Researcher: The target is an L,D-transpeptidase from a Clostridia bacterium.

Target sequence: MSRVVIQLSKAQLRIEKEDGTSLVFPVGVGRPDSPTRTGTFEIIGKETGVKRSAGTRTIYISMYGKICGIFGTAQARAVGRPTTRGCIAMLNKDIEVIYDMVDVGDMVEIIP

Starting nanobody, numbered sequentially along the chain: EVQLVESGGGLVQAGGSLRLSCVASGIAVSTSNLAWYRQPPGNERDWVATIVGTATLYADSVKGRFTVSRDNAKNTLYLQMNSLEPEDTATYYCWDLRSKIWGQGTLVTVSS

Backbone model:
Amino acid sequence: MSRVVIQLSKAQLRIEKEDGTSLVFPVGVGRPDSPTRTGTFEIIGKETGVKRSAGTRTIYISMYGKICGIFGTAQARAVGRPTTRGCIAMLNKDIEVIYDMVDVGDMVEIIP
Amino acid sequence: EVQLVESGGGLVQAGGSLRLSCVASGIAVSTSNLAWYRQPPGNERDWVATIVGTATLYADSVKGRFTVSRDNAKNTLYLQMNSLEPEDTATYYCWDLRSKIWGQGTLVTVSS
């Protein structure tokens, strides 16, 4: 079971396997006028062939009764900074790596 | 301890319908977060649908055609599959988000 931590202040996602290995990726986080909520949230869905034109993967999470996600993007400017309306953006190549490391029911921790 | 048993699979023509059942023991379906996955022949398991509390979420490929429901009296999760297509051919599994337990699966074959 992999542990996922998103640190908003660094605009980074860290994923740790039980064997102690970890990976760090830049992410797009919510803009100041539409911030990403902090807390621990459950993954409730995941799929390929996402609706956004350039996104290759989506991981859905439940955030206080609203559905948000970690979604793929082809735009390098979309990650590493507060660019979204609250969901989390990852480069397609990066989300493709973590997609295979998580399951529905895993938890995502979002911290400041 | 937690056991999930899927049933209701079979051979059906394109355009047809099937209802799958997942009978649970060791957990109460009424208060459990549960999902359906499917594994097409020779491919990885794909997420299909999740029920969390009263909310349901569906993969794009099945939205509008599949419906998840609970029968609390029978401690059973259902997947109603309508307008079946050949690409829906797969072994279907139910999944308990908390315990991370799979059922043994039920095969659905959709012929053209």

Modeller: None of these binders has been made or assayed, so every structure and binding effect is a prediction.

Researcher: What do S32T, A55L and L57V do together in the binder?

Modeller: They are predicted to stabilize the complex greatly, and this variant becomes the current lead. In CDR2, L55 reaches the target's I67, where alanine had no lasting contact. V57 keeps the target's I44 and I67 but loses Y60, and the binder's D60 leaves the target's K51. Position 32 stays off the interface. The added hydrophobic contact may contribute, but the credit cannot be divided.

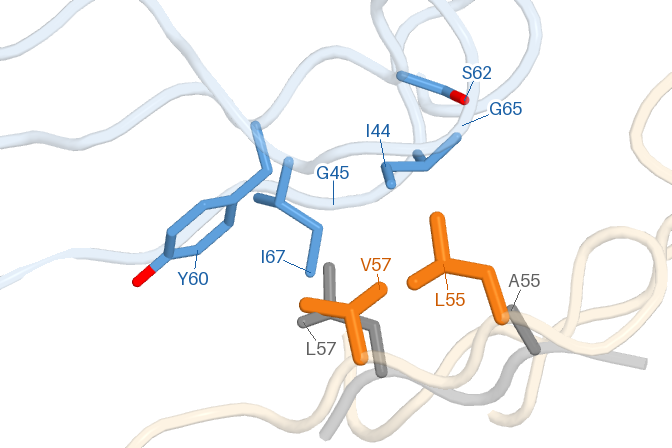
L57V and A55L near the target's I44, Y60 and I67, with old side chains in gray, new ones in orange and target residues in blue. Only one of the repeated predictions is pictured each time, with dashes for its possible hydrogen bonds; the text goes by what most predictions agree on, which may be fewer bonds.

Researcher: What about N33L, L55F and Y58H on that lead?

Modeller: That combination is expected to hurt badly. In CDR1, N33 trades its hydrogen bond with the target's E42 for leucine packing against V104. F55 still meets the target's I67, and position 58 makes no consistent contact either way. The binder's V57 shifts from I67 to Y60, while its W95 and L97 lose their contacts with V104. Losing polar pairings could matter, though no replacement is isolated.

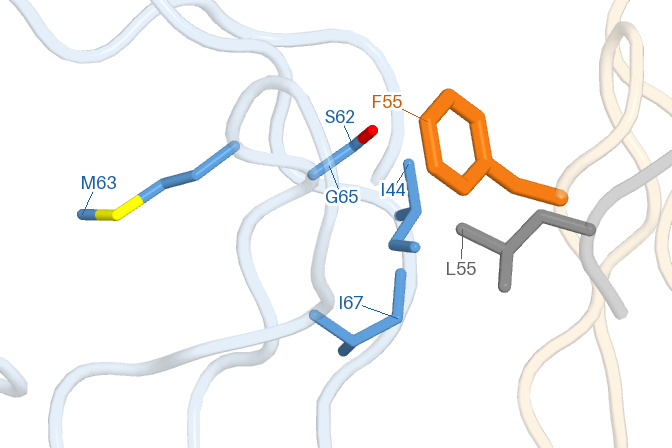
L55F beside the target's I44, G65 and I67.

Researcher: And L97V, in CDR3?

Modeller: It is expected to make little difference, so leucine stays. Leucine lies against the target's E42, V104 and G105; the shorter valine reaches only V104. The binder's Y37 loses V104, W95 exchanges its hydrogen bond there for packing, and K100 loses its salt bridge to the target's D106, while V57 regains Y60. These shifts don't explain the unchanged outcome.

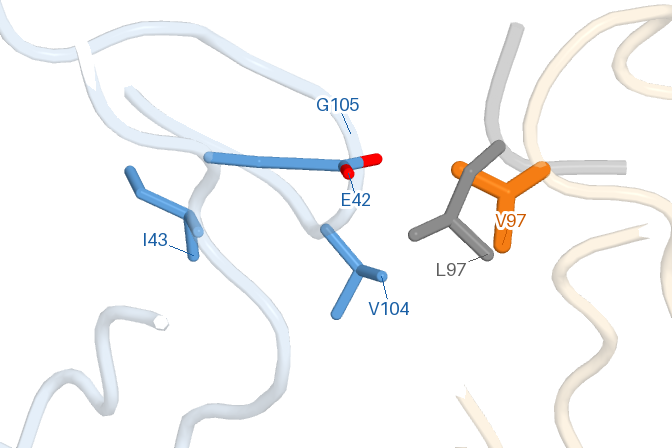
L97V with the target's E42, V104 and G105.

Researcher: How does S99R fare?

Modeller: It is predicted to stabilize the complex and joins the current lead. Neither serine nor arginine at this CDR3 position touches the target consistently, so the contacts offer no explanation.

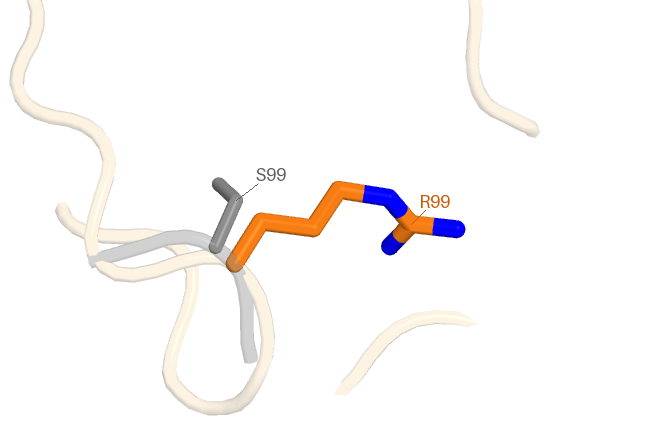
S99R, with no target residue near enough to be drawn.

Researcher: Suppose we combine A59Y, L97F and K100A.

Modeller: The variant is predicted to destabilize the complex severely, and no reliable binding pose emerges. In the lead, A59 grazes the target's E47, L97 rests on E42, V104 and G105, and K100 pairs with D106. Crowding by the aromatic rings or loss of the positive charge could each be responsible.

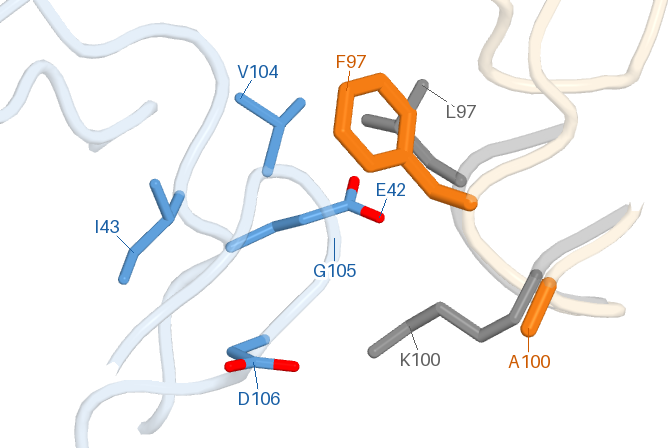
L97F and K100A laid onto the earlier design's pose, near the target's E42, V104 and D106.

Researcher: What happens with T50S, L55Y and L97I?

Modeller: Together they are expected to hurt a great deal. In CDR2, S50 preserves threonine's hydrogen bond to the backbone of the target's I44 but, lacking the methyl group, no longer packs against it. Y55 contacts the target's G65 instead of I67, and I97 retains only V104. Packing thins at each site, which may add up.

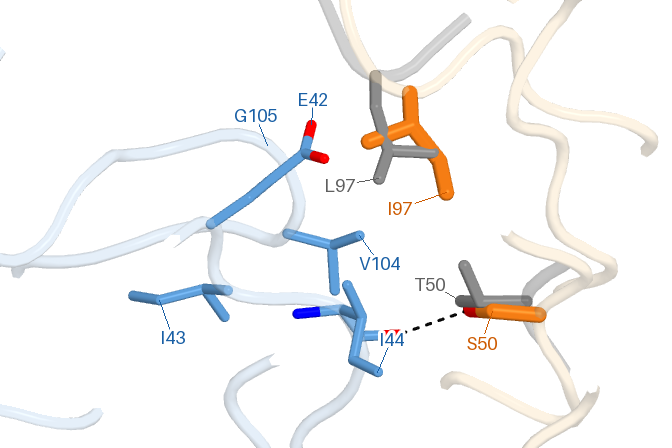
L97I and T50S near the target's E42, I44 and V104.

Researcher: And L97I alone?

Modeller: By itself it is predicted to destabilize the complex. Isoleucine touches the same target residues as leucine, E42, V104 and G105, so the contacts don't account for the loss. Branching near the backbone is no sufficient explanation either, since valine is tolerated.

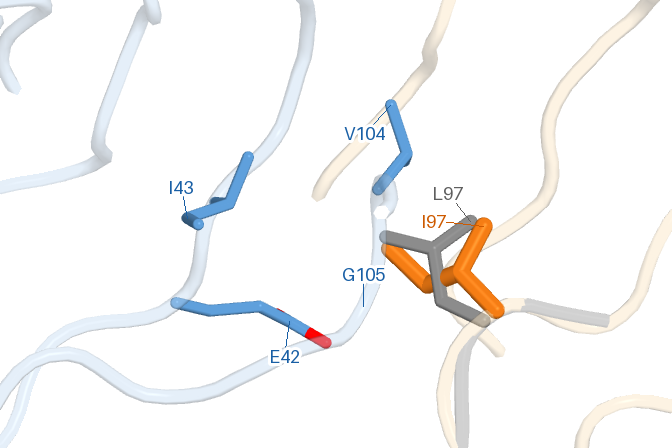
L97I against the target's E42, V104 and G105.

Researcher: What does T50Q do?

Modeller: It is expected to hurt severely, leaving no dependable pose. Threonine both packs on the target's I44 and hydrogen bonds to its backbone. Glutamine is also polar, but probably too long for such a close approach.

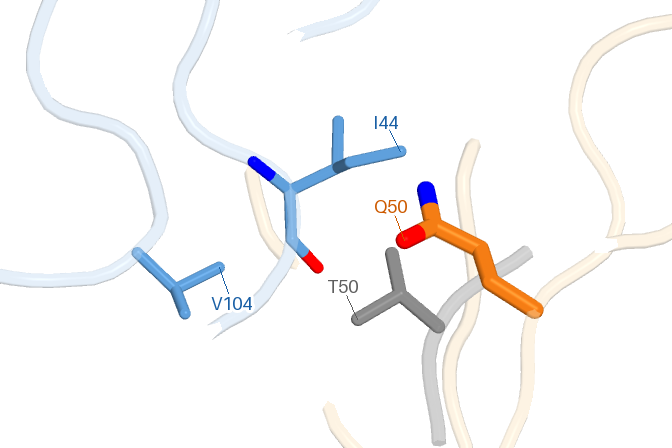
T50Q near the target's I44 and V104.

Researcher: How about L55Y on its own?

Modeller: The complex is predicted to be destabilized. Leucine's contact with the target's I67 disappears, and tyrosine only brushes G65. Its long, hydroxyl-tipped ring seems less able to settle against that hydrophobic side chain.

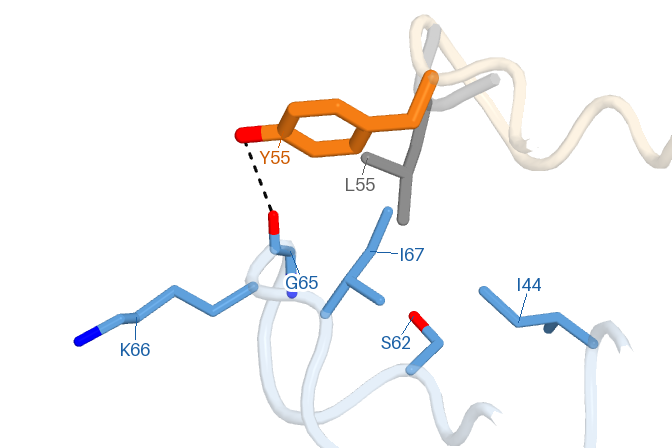
L55Y near the target's G65, K66 and I67.

Researcher: Take T50L, T56V and L97V together.

Modeller: They are expected to hurt greatly, and the binder's placement becomes uncertain. T50L removes the hydroxyl that suits the target's I44 backbone, while T56V alters a residue that only skims I67. Since L97V alone is roughly neutral, suspicion falls on the CDR2 replacements, though the combination could matter too.

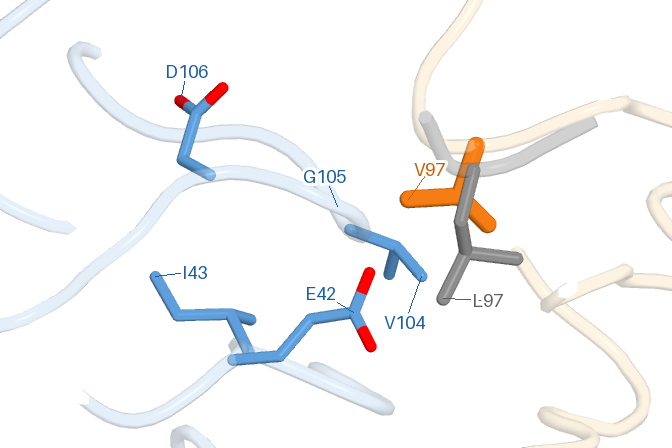
L97V laid onto the earlier design's pose, by the target's E42, V104 and G105.

Researcher: What is the effect of A59F?

Modeller: Strong destabilization of the complex is predicted, with no trustworthy pose. The binder's alanine lies just at the edge of the target's E47. There may be no room for a ring beside that acidic residue, which would also fit the earlier variant containing A59Y.

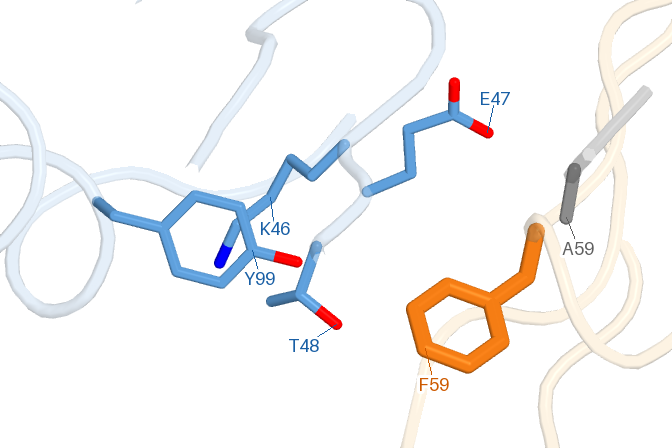
A59F near the target's K46, E47 and T48.

Researcher: And L97K?

Modeller: Lysine here is expected to hurt considerably. It keeps the target's G105 but gives up E42 and V104, forming no salt bridge with the nearby acids. The binder's W47 also loses V104, and its K100 parts from D106. A charged side chain probably covers V104 poorly compared with a hydrophobic one.

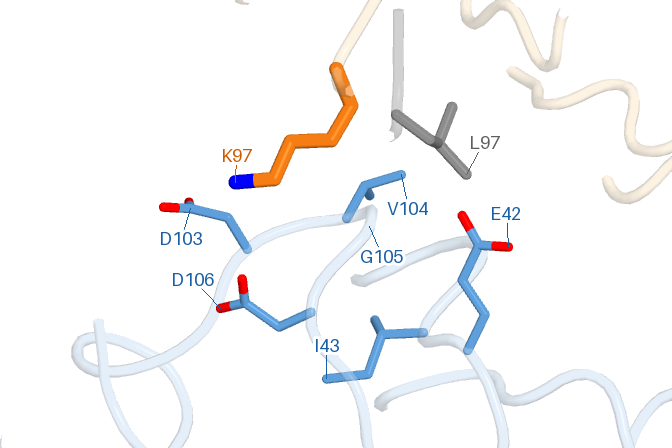
L97K with the target's E42, V104, G105 and D106.

Researcher: What does the model make of T50F?

Modeller: It is predicted to destabilize the complex sharply, and no convincing pose is found. Phenylalanine cannot supply threonine's hydrogen bond to the target's I44 backbone and is far bulkier. Along with the glutamine result, this suggests a tight space.

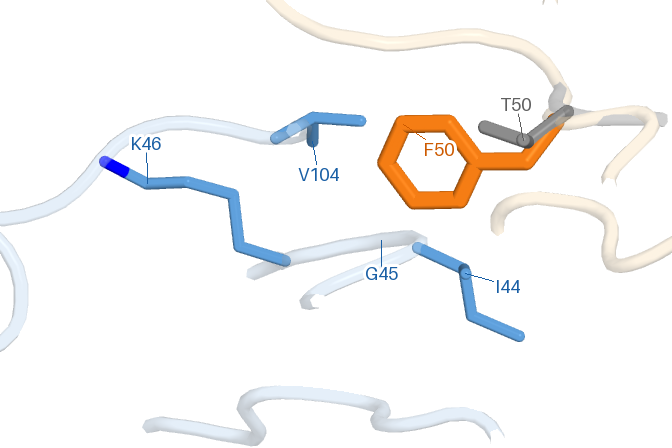
T50F laid onto the earlier design's pose, beside the target's I44, G45 and V104.

Researcher: How does K100E behave?

Modeller: The charge reversal is expected to hurt badly, with no reliable pose. The binder's lysine lies along the target's G105 and forms a salt bridge with D106. Glutamate would put like charges together, so repulsion is a plausible cause.

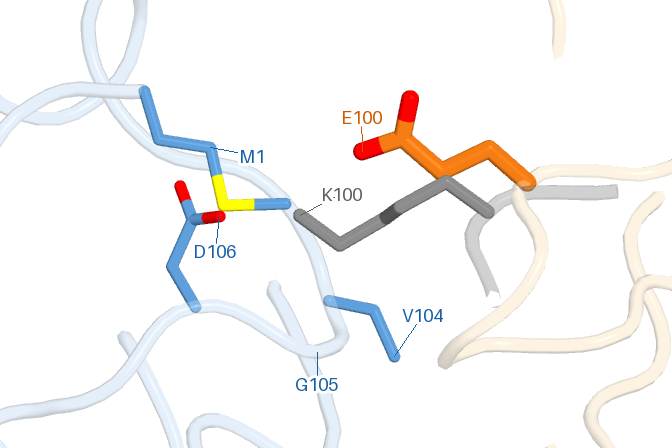
K100E near the target's G105 and D106.

Researcher: What about L55S?

Modeller: This replacement is predicted to destabilize the complex. Serine loses leucine's contact with the target's I67 and scarcely reaches G65. It is probably too short and polar to cover that patch.

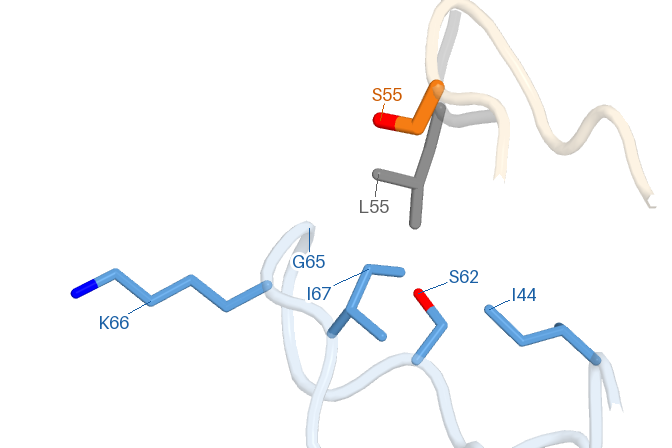
L55S near the target's G65 and I67.

Researcher: And L55G?

Modeller: Glycine is expected to hurt markedly, more than serine. The contact with the target's I67 goes, and nothing steady replaces it. Added flexibility in the binder's loop may compound the loss.

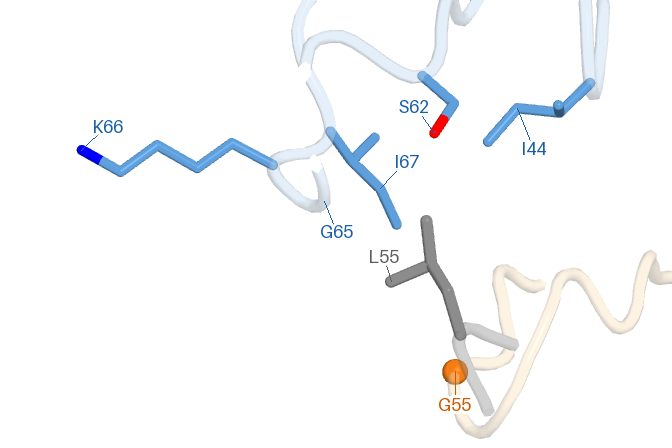
L55G near the target's G65, K66 and I67.

Researcher: What does V52A do?

Modeller: It is expected to help, and it enters the current lead. Valine at this CDR2 position packs against the target's I44, whereas alanine hardly touches it. However, the binder's L55 now also contacts the target's G65 and K66. The smaller side chain may let the loop sit closer.

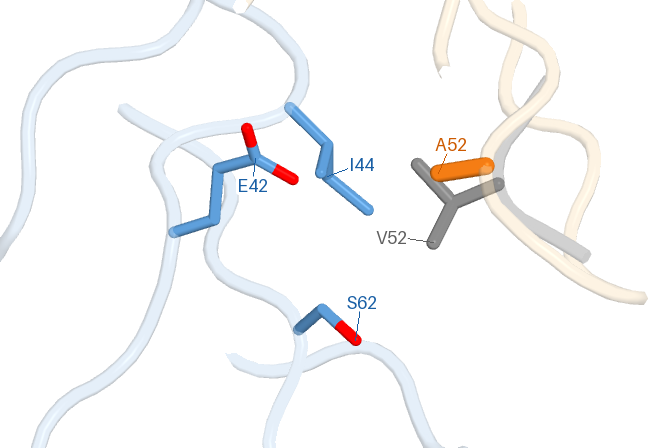
V52A near the target's E42, I44 and S62.

Researcher: Which design is best overall?

Modeller: The one carrying S32T, V52A, A55L, L57V and S99R. It is predicted to bind far better than the starting nanobody, with a confidently modelled interface.

Final sequence: EVQLVESGGGLVQAGGSLRLSCVASGIAVSTTNLAWYRQPPGNERDWVATIAGTLTVYADSVKGRFTVSRDNAKNTLYLQMNSLEPEDTATYYCWDLRRKIWGQGTLVTVSS

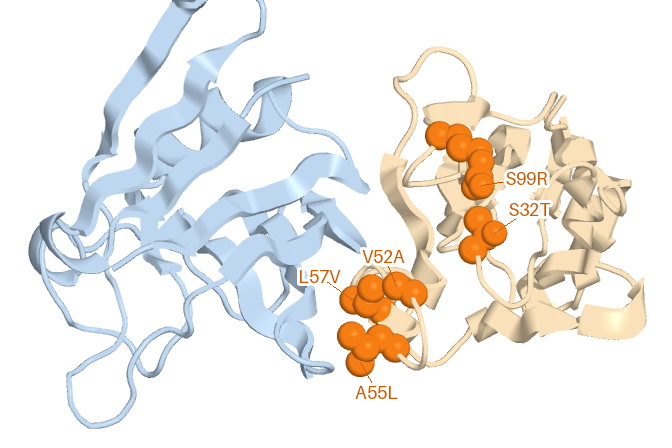
The whole final complex, with the target in pale blue, the binder in pale orange and side chains that differ from the start as orange spheres.

Researcher: So what does this target want from a binder?

Modeller: The predictions favor hydrophobic cover for the target's I44, Y60, I67 and V104, combined with well-placed polar bonds. In the binder, that means leucine at 55 against I67, supported by V57, and leucine at 97 over V104, where valine is also tolerated. Position 50 favors threonine, which both packs on the target's I44 and bonds to its backbone, and position 100 favors lysine opposite D106. Alanine suits 52 and 59, and arginine is favored at 99 for reasons the contacts leave open.

The binder's Y37, W47, D60 and W95 also carry the modelled interface but are never varied, and N33, which bonds to the target's E42, is changed only in combination. The predictions argue against larger side chains at binder positions 50 and 59, against tyrosine, serine or glycine at 55, against isoleucine or lysine at 97, and against a negative charge at 100.